# Reshaping an antibody against a Pseudomonas acyl carrier protein

The starting design was an antibody Fv, a pair of heavy and light variable domains, set against a mostly helical face of acyl carrier protein from Pseudomonas.

Target sequence: MIMETLEQRVKRVVASELAVDLAQIGNQDSFVGNLGADSLARVELVTALETEFELTIPDDQADSLQTVQQVIDYLRQASEQAVPA

Starting design: VH: EVQLVQSGAEVKKPGASVKVSCKASGYTFTKHAIHWVRQAPGQGLEWIGGIHARFSATKYRQKFQGRVTMTADTSTSTVYMELSSLRSEDTAVYYCARFLRLPRGGGKYDSLDVWGQGTLVTVSS VL: DVQVTQSPSSLSASVGDRVTITCRSSQSLLDSDGTNLLSWYLHKPGKAPQLLIYEASTLASGVPDRFSGSGSGTDFTLTISSLQPEDFATYYCMQTYKSPFTFGQGTKVEIK

Computed backbone of the complex, before any changes:
């Protein structure tokens, strides 16, 4: 059984939501500047991440997540502190 | 039951603006975008744009950029589409529809699954 | 922009006929997860469009099983296995792979 890493899961969701090639996503890519997201696409991405990881991202935190790495760091930190909901 | 209820028909002169409302019920308004689609007489369906009430995020088709404004009022679960500088070519039935985009767990959905009843906008001199 | 083109633009058929409508996309609609972001709608004059099929082949809730969708990538098909009186309508495919979202030009299915 092979498990996806956190990075792999995040990049899969980003690739799907922004219609970009998974192999071309860099950790330091910004959603707007590098991956071509508009504001609607960013909201849809946040919603998709919440569903994939079964969590809620508060609006003020969601607004600050501008790069792939920032999402990874947020989710890693959230999972390390989480009591299952 | 998920429902979208639109405002009534409008008759406008060229150069005017129209604002169509779409009231949502039966689901969490801030979880799904609402998109607008129109059909002019004898024509097919044309996507105009969409709005997500979370953060009031919008996207408009290029040809409408600068003439369309979409807004959302979370207190009434209502979106509005305003189209300005109307021309005779804007005569159409305007629909709002819920955009269902669910990530994995059962497959990703991308669909306009629930539609409003439509609003006829007639632009005539 | 991603264009989708339907064929035929119209057809005449009788109750009980098998009807096939195709939708061809200018680029692949297959996302990185293996999902085809194409949906099919039925539209009758004076009524709102109705979702029939999403993800190319998944039947929407409440839609009769005489409707089916198939295809992947750039070529998609809507099939009505045995046409019923209520099926005379205009059918549209729509892609949501990339903004702007686009519909096919429509296929009008008329009574023979």
């Amino acid at each position: 059984m092979i498990m996806e890493t956190l990075e792999q899961r995040v990049k899969r969701v980003v690739a799907s939501e922004l219609a970009v090639d998974l192999a071309q996503i860099g950790n330091q890519d910004s959603f707007v500047g590098n991956l071509g997201a508009d504001s609607l696409a960013r909201v849809e991405l946040v919603t998709a991440l919440e569903t994939e990881f079964e969590l809620t991202i508060p609006d003020d935190q969601a607004d600050s997540l501008q790069t792939v790495q920032q999402v990874i760091d947020y989710l890693r930190q959230a999972s390390e502190q989480a009591v299952p909901a | 039951e998920v429902q979208l209820v639109q405002s009534g028909a409008e008759v406008k002169k060229p150069g005017a603006s129209v604002k169509v409302s779409c009231k949502a019920s039966g689901y969490t308004f801030t979880k799904h975008a609402i998109h607008w689609v129109r059909q002019a007489p004898g024509q097919g369906l044309e996507w105009i744009g969409g709005i997500h009430a979370r953060f009031s995020a919008t996207k408009y088709r290029q040809k409408f950029q600068g003439r369309v404004t979409m807004t959302a009022d979370t207190s009434t679960s209502t979106v509005y589409m305003e189209l300005s500088s109307l021309r005779s070519e804007d005569t159409a039935v305007y629909y709002c529809a819920r955009f269902l985009r669910l990530p994995r767990g059962g497959g990703k959905y991308d669909s306009l699954d629930v539609w409003g009843q439509g609003t006829l906008v007639t632009v005539s001199s | 922009d991603v264009q989708v083109t339907q064929s035929p633009s119209s057809l005449s058929a009788s109750v009980g006929d098998r009807v096939t409508i195709t939708c061809r996309s200018s680029q692949s609609l297959l996302d990185s997860d293996g999902t085809n972001l194409l949906s099919w709608y039925l539209h009758k004059p004076g009524k709102a469009p109705q979702l029939l099929i999403y993800e190319a082949s998944t039947l929407a809730s409440g839609v009769p099983d005489r409707f089916s969708g198939s295809g992947s990538g750039t070529d998609f098909t809507l099939t009505i296995s045995s046409l019923q009186p209520e099926d005379f309508a205009t059918y549209y495919c729509m892609q949501t792979y990339k903004s702007p979202f686009t519909f096919g030009q429509g296929t009008k299915v008329e009574i023979k």

All structures and binding changes described here were computed, and none was measured. Numbering runs sequentially along each chain, and antibody residues are marked heavy or light.

In CDR-H2, heavy H52, F55 and A57 gathered around target V43, while heavy R54 formed salt bridges with target E50 and D59, and heavy K59 with target D38. From CDR-H3, heavy R101 and K108 paired with target E17. The light chain lay along target R12, S16 and A19.

## Round 1

Heavy K108N with light D33E and L37R had a positive predicted effect and became the working design. Heavy N108 hydrogen-bonded to target E17, giving up lysine's salt bridge there and its bonds to target S16. Light R37 took over bonding to that serine, and the longer light E33 gained a salt bridge with target R12. Either gain may have helped.

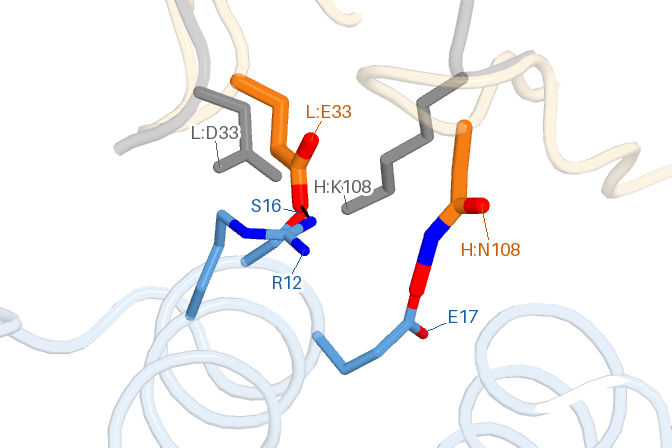
Heavy K108N and light D33E near target R12, S16 and E17, with old side chains gray, new ones orange and target residues blue. The close-ups each come from a single predicted structure, whose polar contacts are dashed; only those that persist from model to model count as bonds in the text.

## Round 2

The predicted effect of heavy H52F and G107K with light T35N was neutral, so the working design stayed. Heavy F52 extended histidine's contact with target V43 to L40, E44 and T47, while the other substitutions made no lasting contact. Touching more of the target brought no net benefit.

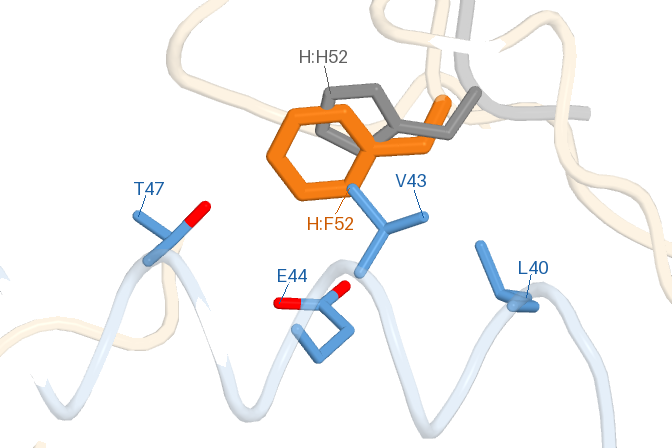
Heavy H52F among target L40, V43, E44 and T47.

## Round 3

Heavy P103K with light T96Y and S99T gave a positive predicted effect and was carried forward. Heavy K103 only grazed target T51, where proline had rested, light T99 brushed target D38, and light Y96 made no stable contact. The benefit may have been indirect, since heavy R101 now met target A48 and heavy R104 reached target T51 and E54.

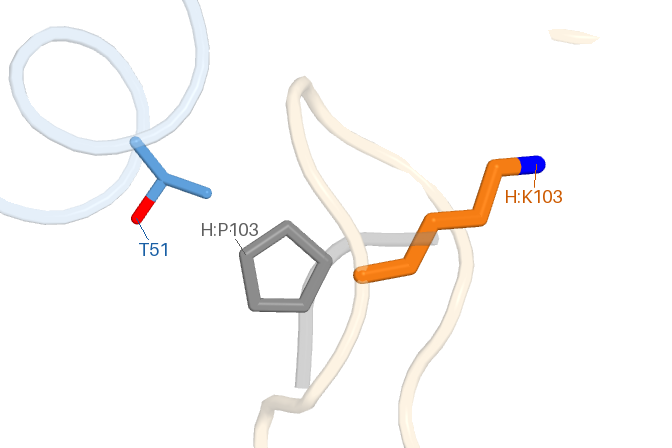
Heavy P103K beside target T51.

## Round 4

For heavy A33S and K59R with light E33D, the predicted effect was strongly negative. Heavy S33 gained a hydrogen bond to target E44, and heavy R59 preserved the salt bridge with target D38. However, the shorter light D33 lost its bridge to target R12, and heavy G107 and light S32 lost bonds to target S16. Those losses plausibly outweighed the gain.

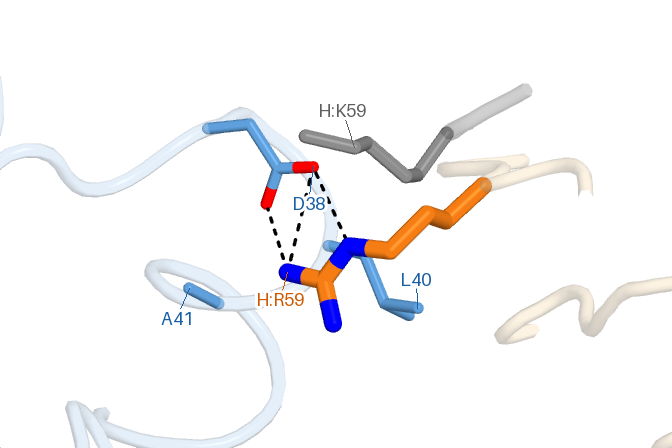
Heavy K59R near target D38, L40 and A41.

## Round 5

Heavy F99M, G105L and G107E together had a negative predicted effect. Backbone hydrogen bonds from heavy G105 to target E52 and from heavy G107 to target S16 disappeared, as did the faint contact of heavy F99 with target E44. Glycine permits unusual backbone turns, which this loop may have needed.

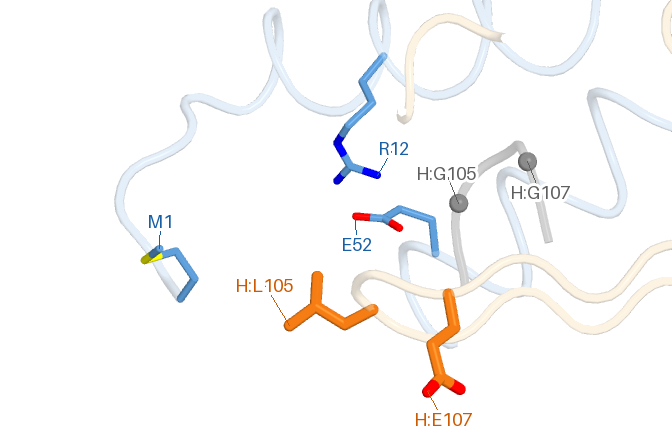
Heavy G105L and G107E near target M1, R12 and E52, with the old binder laid onto the new pose.

## Round 6

Combining heavy G50V, R54Y and G105S produced a strongly negative predicted effect. The complex could not be modelled reliably, leaving the new contacts unknown. Heavy R54 had bridged target E50 and D59 and bonded to the backbone of target I57, and an uncharged tyrosine cannot supply those salt bridges.

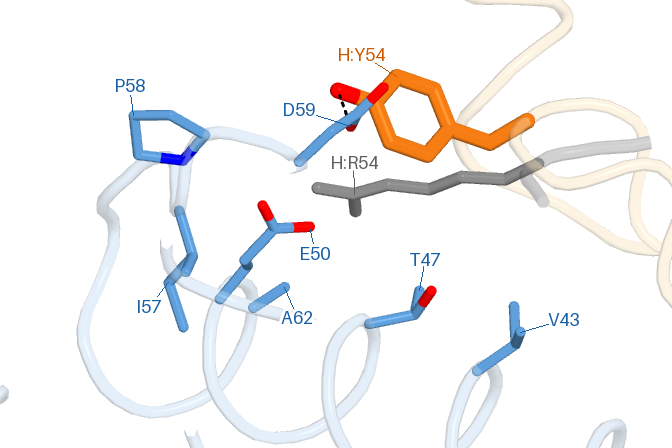
Heavy R54Y near target V43, E50, I57 and D59.

## Round 7

Heavy A33Y and Y109R with light E33Y also had a strongly negative predicted effect. No dependable placement emerged. The substitutions removed the tyrosine bonded to target E17 and the glutamate paired with target R12, and added bulk near target L40 and E44. Any of these could have mattered.

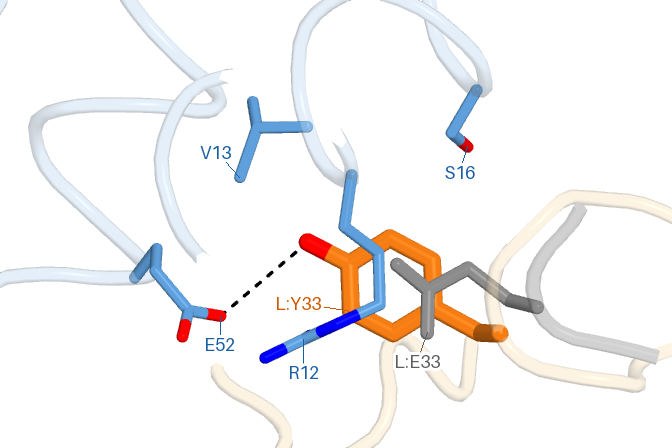
Light E33Y near target R12, V13, S16 and E52.

## Round 8

With heavy H52S and light D31N and Y97L, the predicted effect was negative. Each kept its partner: heavy S52 touched target V43, light N31 bonded to target S16, and light L97 lay against target A19. Elsewhere, heavy R104 lost target T51 and E54, but the contacts offered no clear explanation.

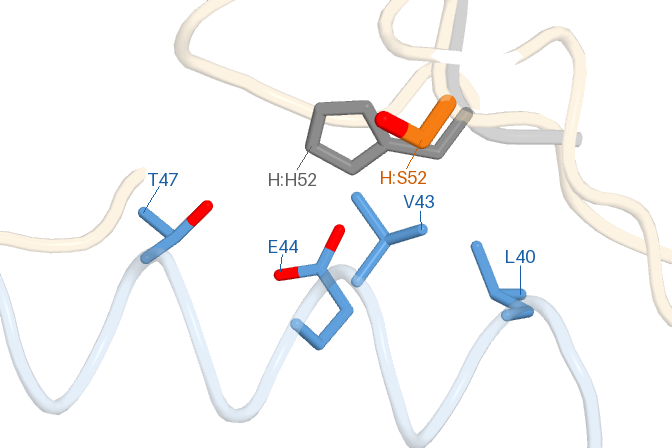
Heavy H52S among target L40, V43, E44 and T47.

## Round 9

Heavy H52L, R104K and G107K joined light E33D, and the predicted effect was strongly negative. The antibody's position was uncertain. Heavy R104 had paired with target E54 and light E33 with target R12. Their replacements kept the charges but shortened the reach, a possible cost alongside the loss of glycine's flexibility.

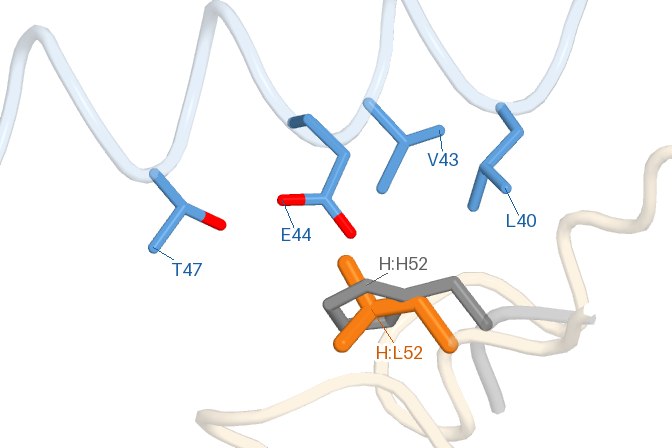
Heavy H52L near target L40, V43, E44 and T47.

## Round 10

Heavy A33F and H52M with light R37K brought a strongly negative predicted effect. Without a trustworthy complex, the reasons were conjectural. Phenylalanine may have crowded target L40 and E44, or lysine may have failed to reproduce arginine's bonds to the side chain and backbone of target S16.

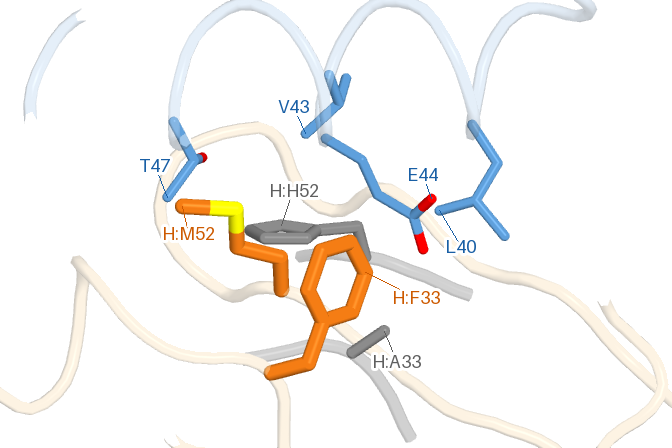
Heavy H52M and A33F near target L40, V43, E44 and T47.

## Round 11

The predicted effect of heavy K31R, R54K, R101G and Y109W was strongly negative. No convincing arrangement was found. Heavy R101 had bridged target E17 and E44, so removing its side chain was a likely cost, though inseparable from the other changes, including that at the well-connected heavy R54.

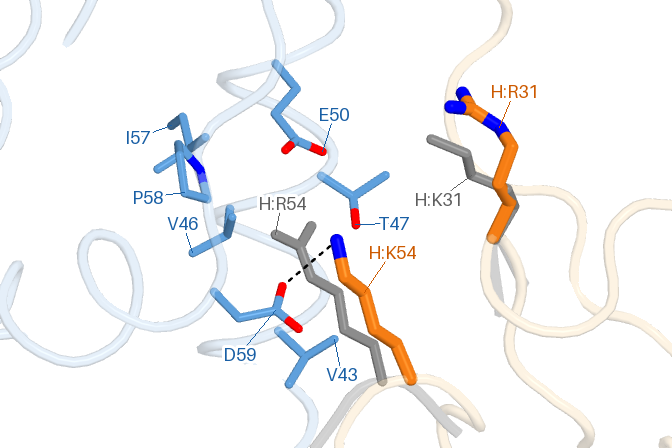
Heavy R54K and K31R near target T47, E50, I57 and D59.

## Round 12

Heavy A57G and R101P with light S32I and R37L had a strongly negative predicted effect. Heavy P101 lost the salt bridges to target E17 and E44, light L37 lost the bonds to target S16, and heavy G57 only skimmed target S39 and V43. Light I32 traded a hydrogen bond for contact with target R12, S16 and L22, apparently too little to compensate.

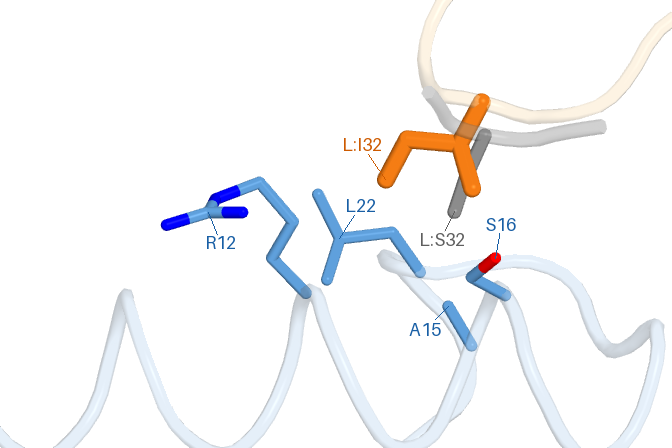
Light S32I near target R12, A15, S16 and L22.

## Round 13

For heavy G50F and R54Y with light R37T, the predicted effect was again strongly negative. The binding geometry remained unresolved. Arginines serving target E50, D59 and S16 were gone, and a large ring replaced a glycine close to target L40, so lost polar contacts and crowding were both plausible causes.

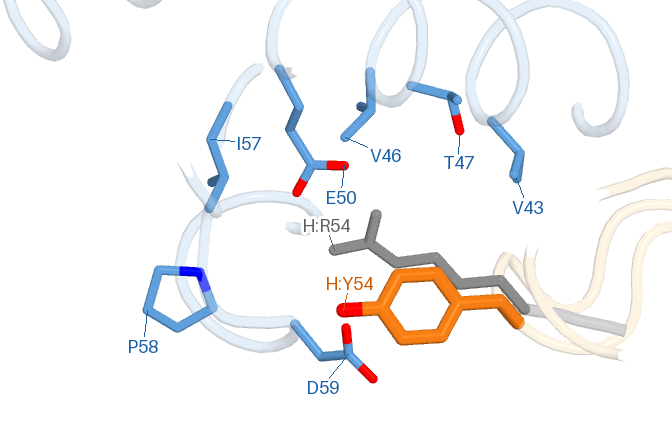
Heavy R54Y near target E50, I57 and D59, with the variant laid onto the earlier design's pose.

## Round 14

Heavy H52S and D110S with light D31N and T35N had a positive predicted effect and became the working design. Heavy S52 sat loosely by target L40, V43 and E44, while light N31 kept its bond to target S16 and nestled against it. Heavy K103 gained contact with target T51 and the backbone of target E52, despite nearing the like-charged target R9, and heavy R104 released target T51 and E54.

Heavy H52S and light D31N had also appeared in round 8. The difference therefore presumably lay in retaining light Y97 or adding heavy S110 and light N35, although neither addition steadily touched the target.

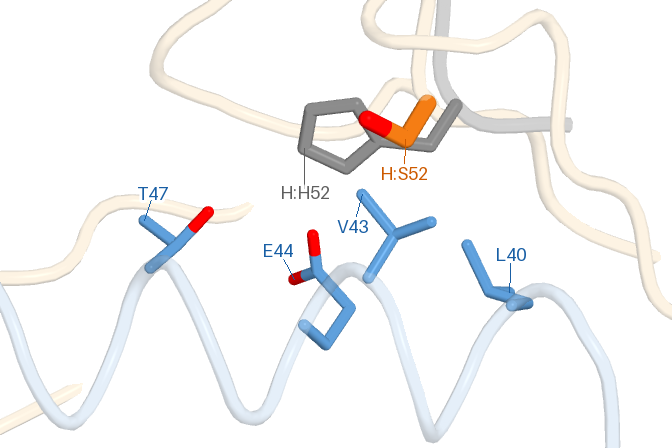
Heavy H52S beside target L40, V43, E44 and T47.

## Round 15

Heavy F55Y, R101K and N108T with light N31T gave a negative predicted effect. Heavy K101 kept the bridges to target E17 and E44, and heavy Y55 gained bonds to target D59 but left target A62. Heavy T108 and light T31 lost their hydrogen bonds to target E52 and S16, respectively, perhaps because threonine reaches less far than asparagine.

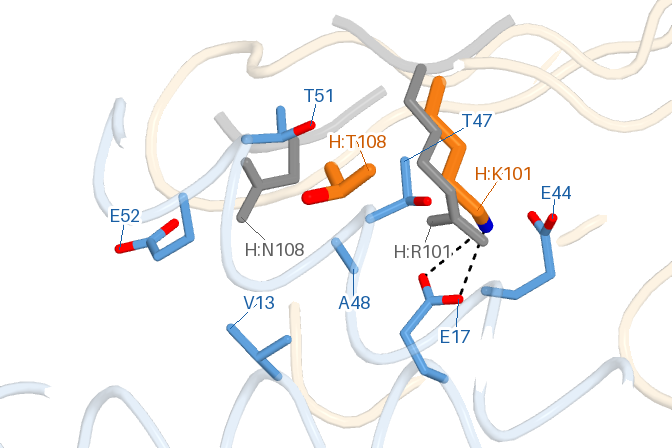
Heavy R101K and N108T near target E17, E44, T47, A48, T51 and E52.

## Round 16

With heavy A57T, R101M and K103Y, the predicted effect was strongly negative. The variant could not be placed with confidence. It lacked the positive charges that had paired with target E17, E44 and E54, probably a poor trade on this acidic surface.

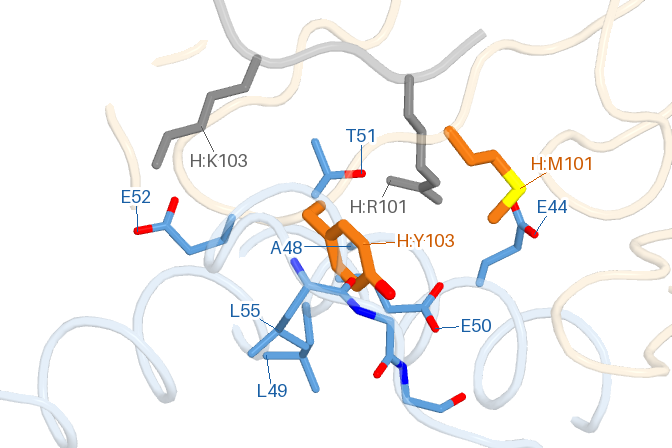
Heavy K103Y and R101M near target E44, A48, T51 and E52, with the variant laid onto the earlier design's pose.

## Round 17

Heavy S52F with light E33R and T99I had a strongly negative predicted effect. Heavy F52 and light I99 both settled against target L40. Light R33 paired with target E52 but put a positive charge beside target R12, and heavy K103 lost its bond to the backbone of target E52. Since heavy F52 had been tolerated in round 2, the charge reversal was the likelier cause.

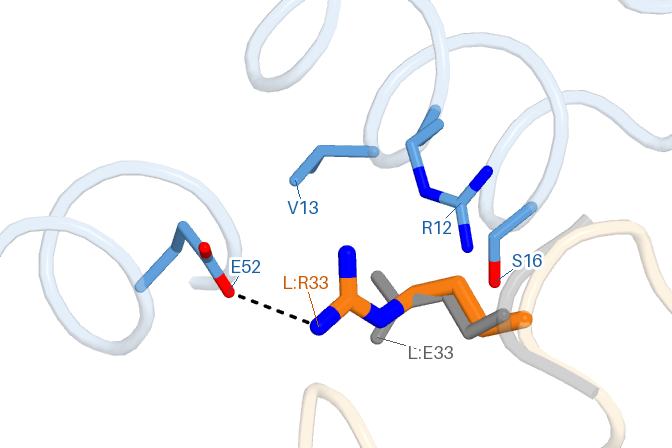
Light E33R near target R12, V13, S16 and E52.

## What the predictions favored

The best design came from round 14, with predicted binding far better than at the start. It carried heavy H52S, P103K, K108N and D110S, and light D31N, D33E, T35N, L37R, T96Y and S99T.

Final design: VH: EVQLVQSGAEVKKPGASVKVSCKASGYTFTKHAIHWVRQAPGQGLEWIGGISARFSATKYRQKFQGRVTMTADTSTSTVYMELSSLRSEDTAVYYCARFLRLKRGGGNYSSLDVWGQGTLVTVSS VL: DVQVTQSPSSLSASVGDRVTITCRSSQSLLNSEGNNRLSWYLHKPGKAPQLLIYEASTLASGVPDRFSGSGSGTDFTLTISSLQPEDFATYYCMQYYKTPFTFGQGTKVEIK

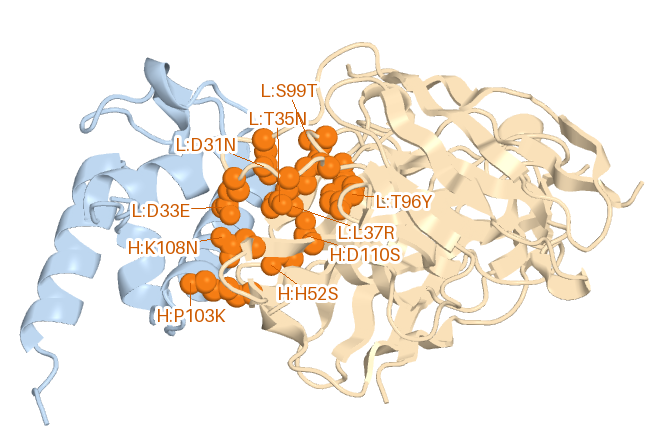
The final complex, with the target pale blue, the binder pale orange and side chains that differ from the start as orange spheres.

Because substitutions came in groups, individual preferences remained inferences. The predictions favored positive side chains along the target's acidic surface: heavy R54 for target E50 and D59, heavy R101 for target E17 and E44, and heavy K31, K59 and K103 for target E50, D38 and E54, respectively. Heavy F55 and A57 supplied nonpolar cover for target V43, as light Y97 did for target A19.

Around target R12 and S16, the favored partners were a long acidic side chain at light 33 and hydrogen-bonding ones at light 31, 32 and 37, the last an arginine. The predictions argued against combinations that replaced heavy R54, heavy R101 or light R37, shortened light E33 or removed its negative charge, put bulk at heavy 33 or 50, or gave up heavy G105.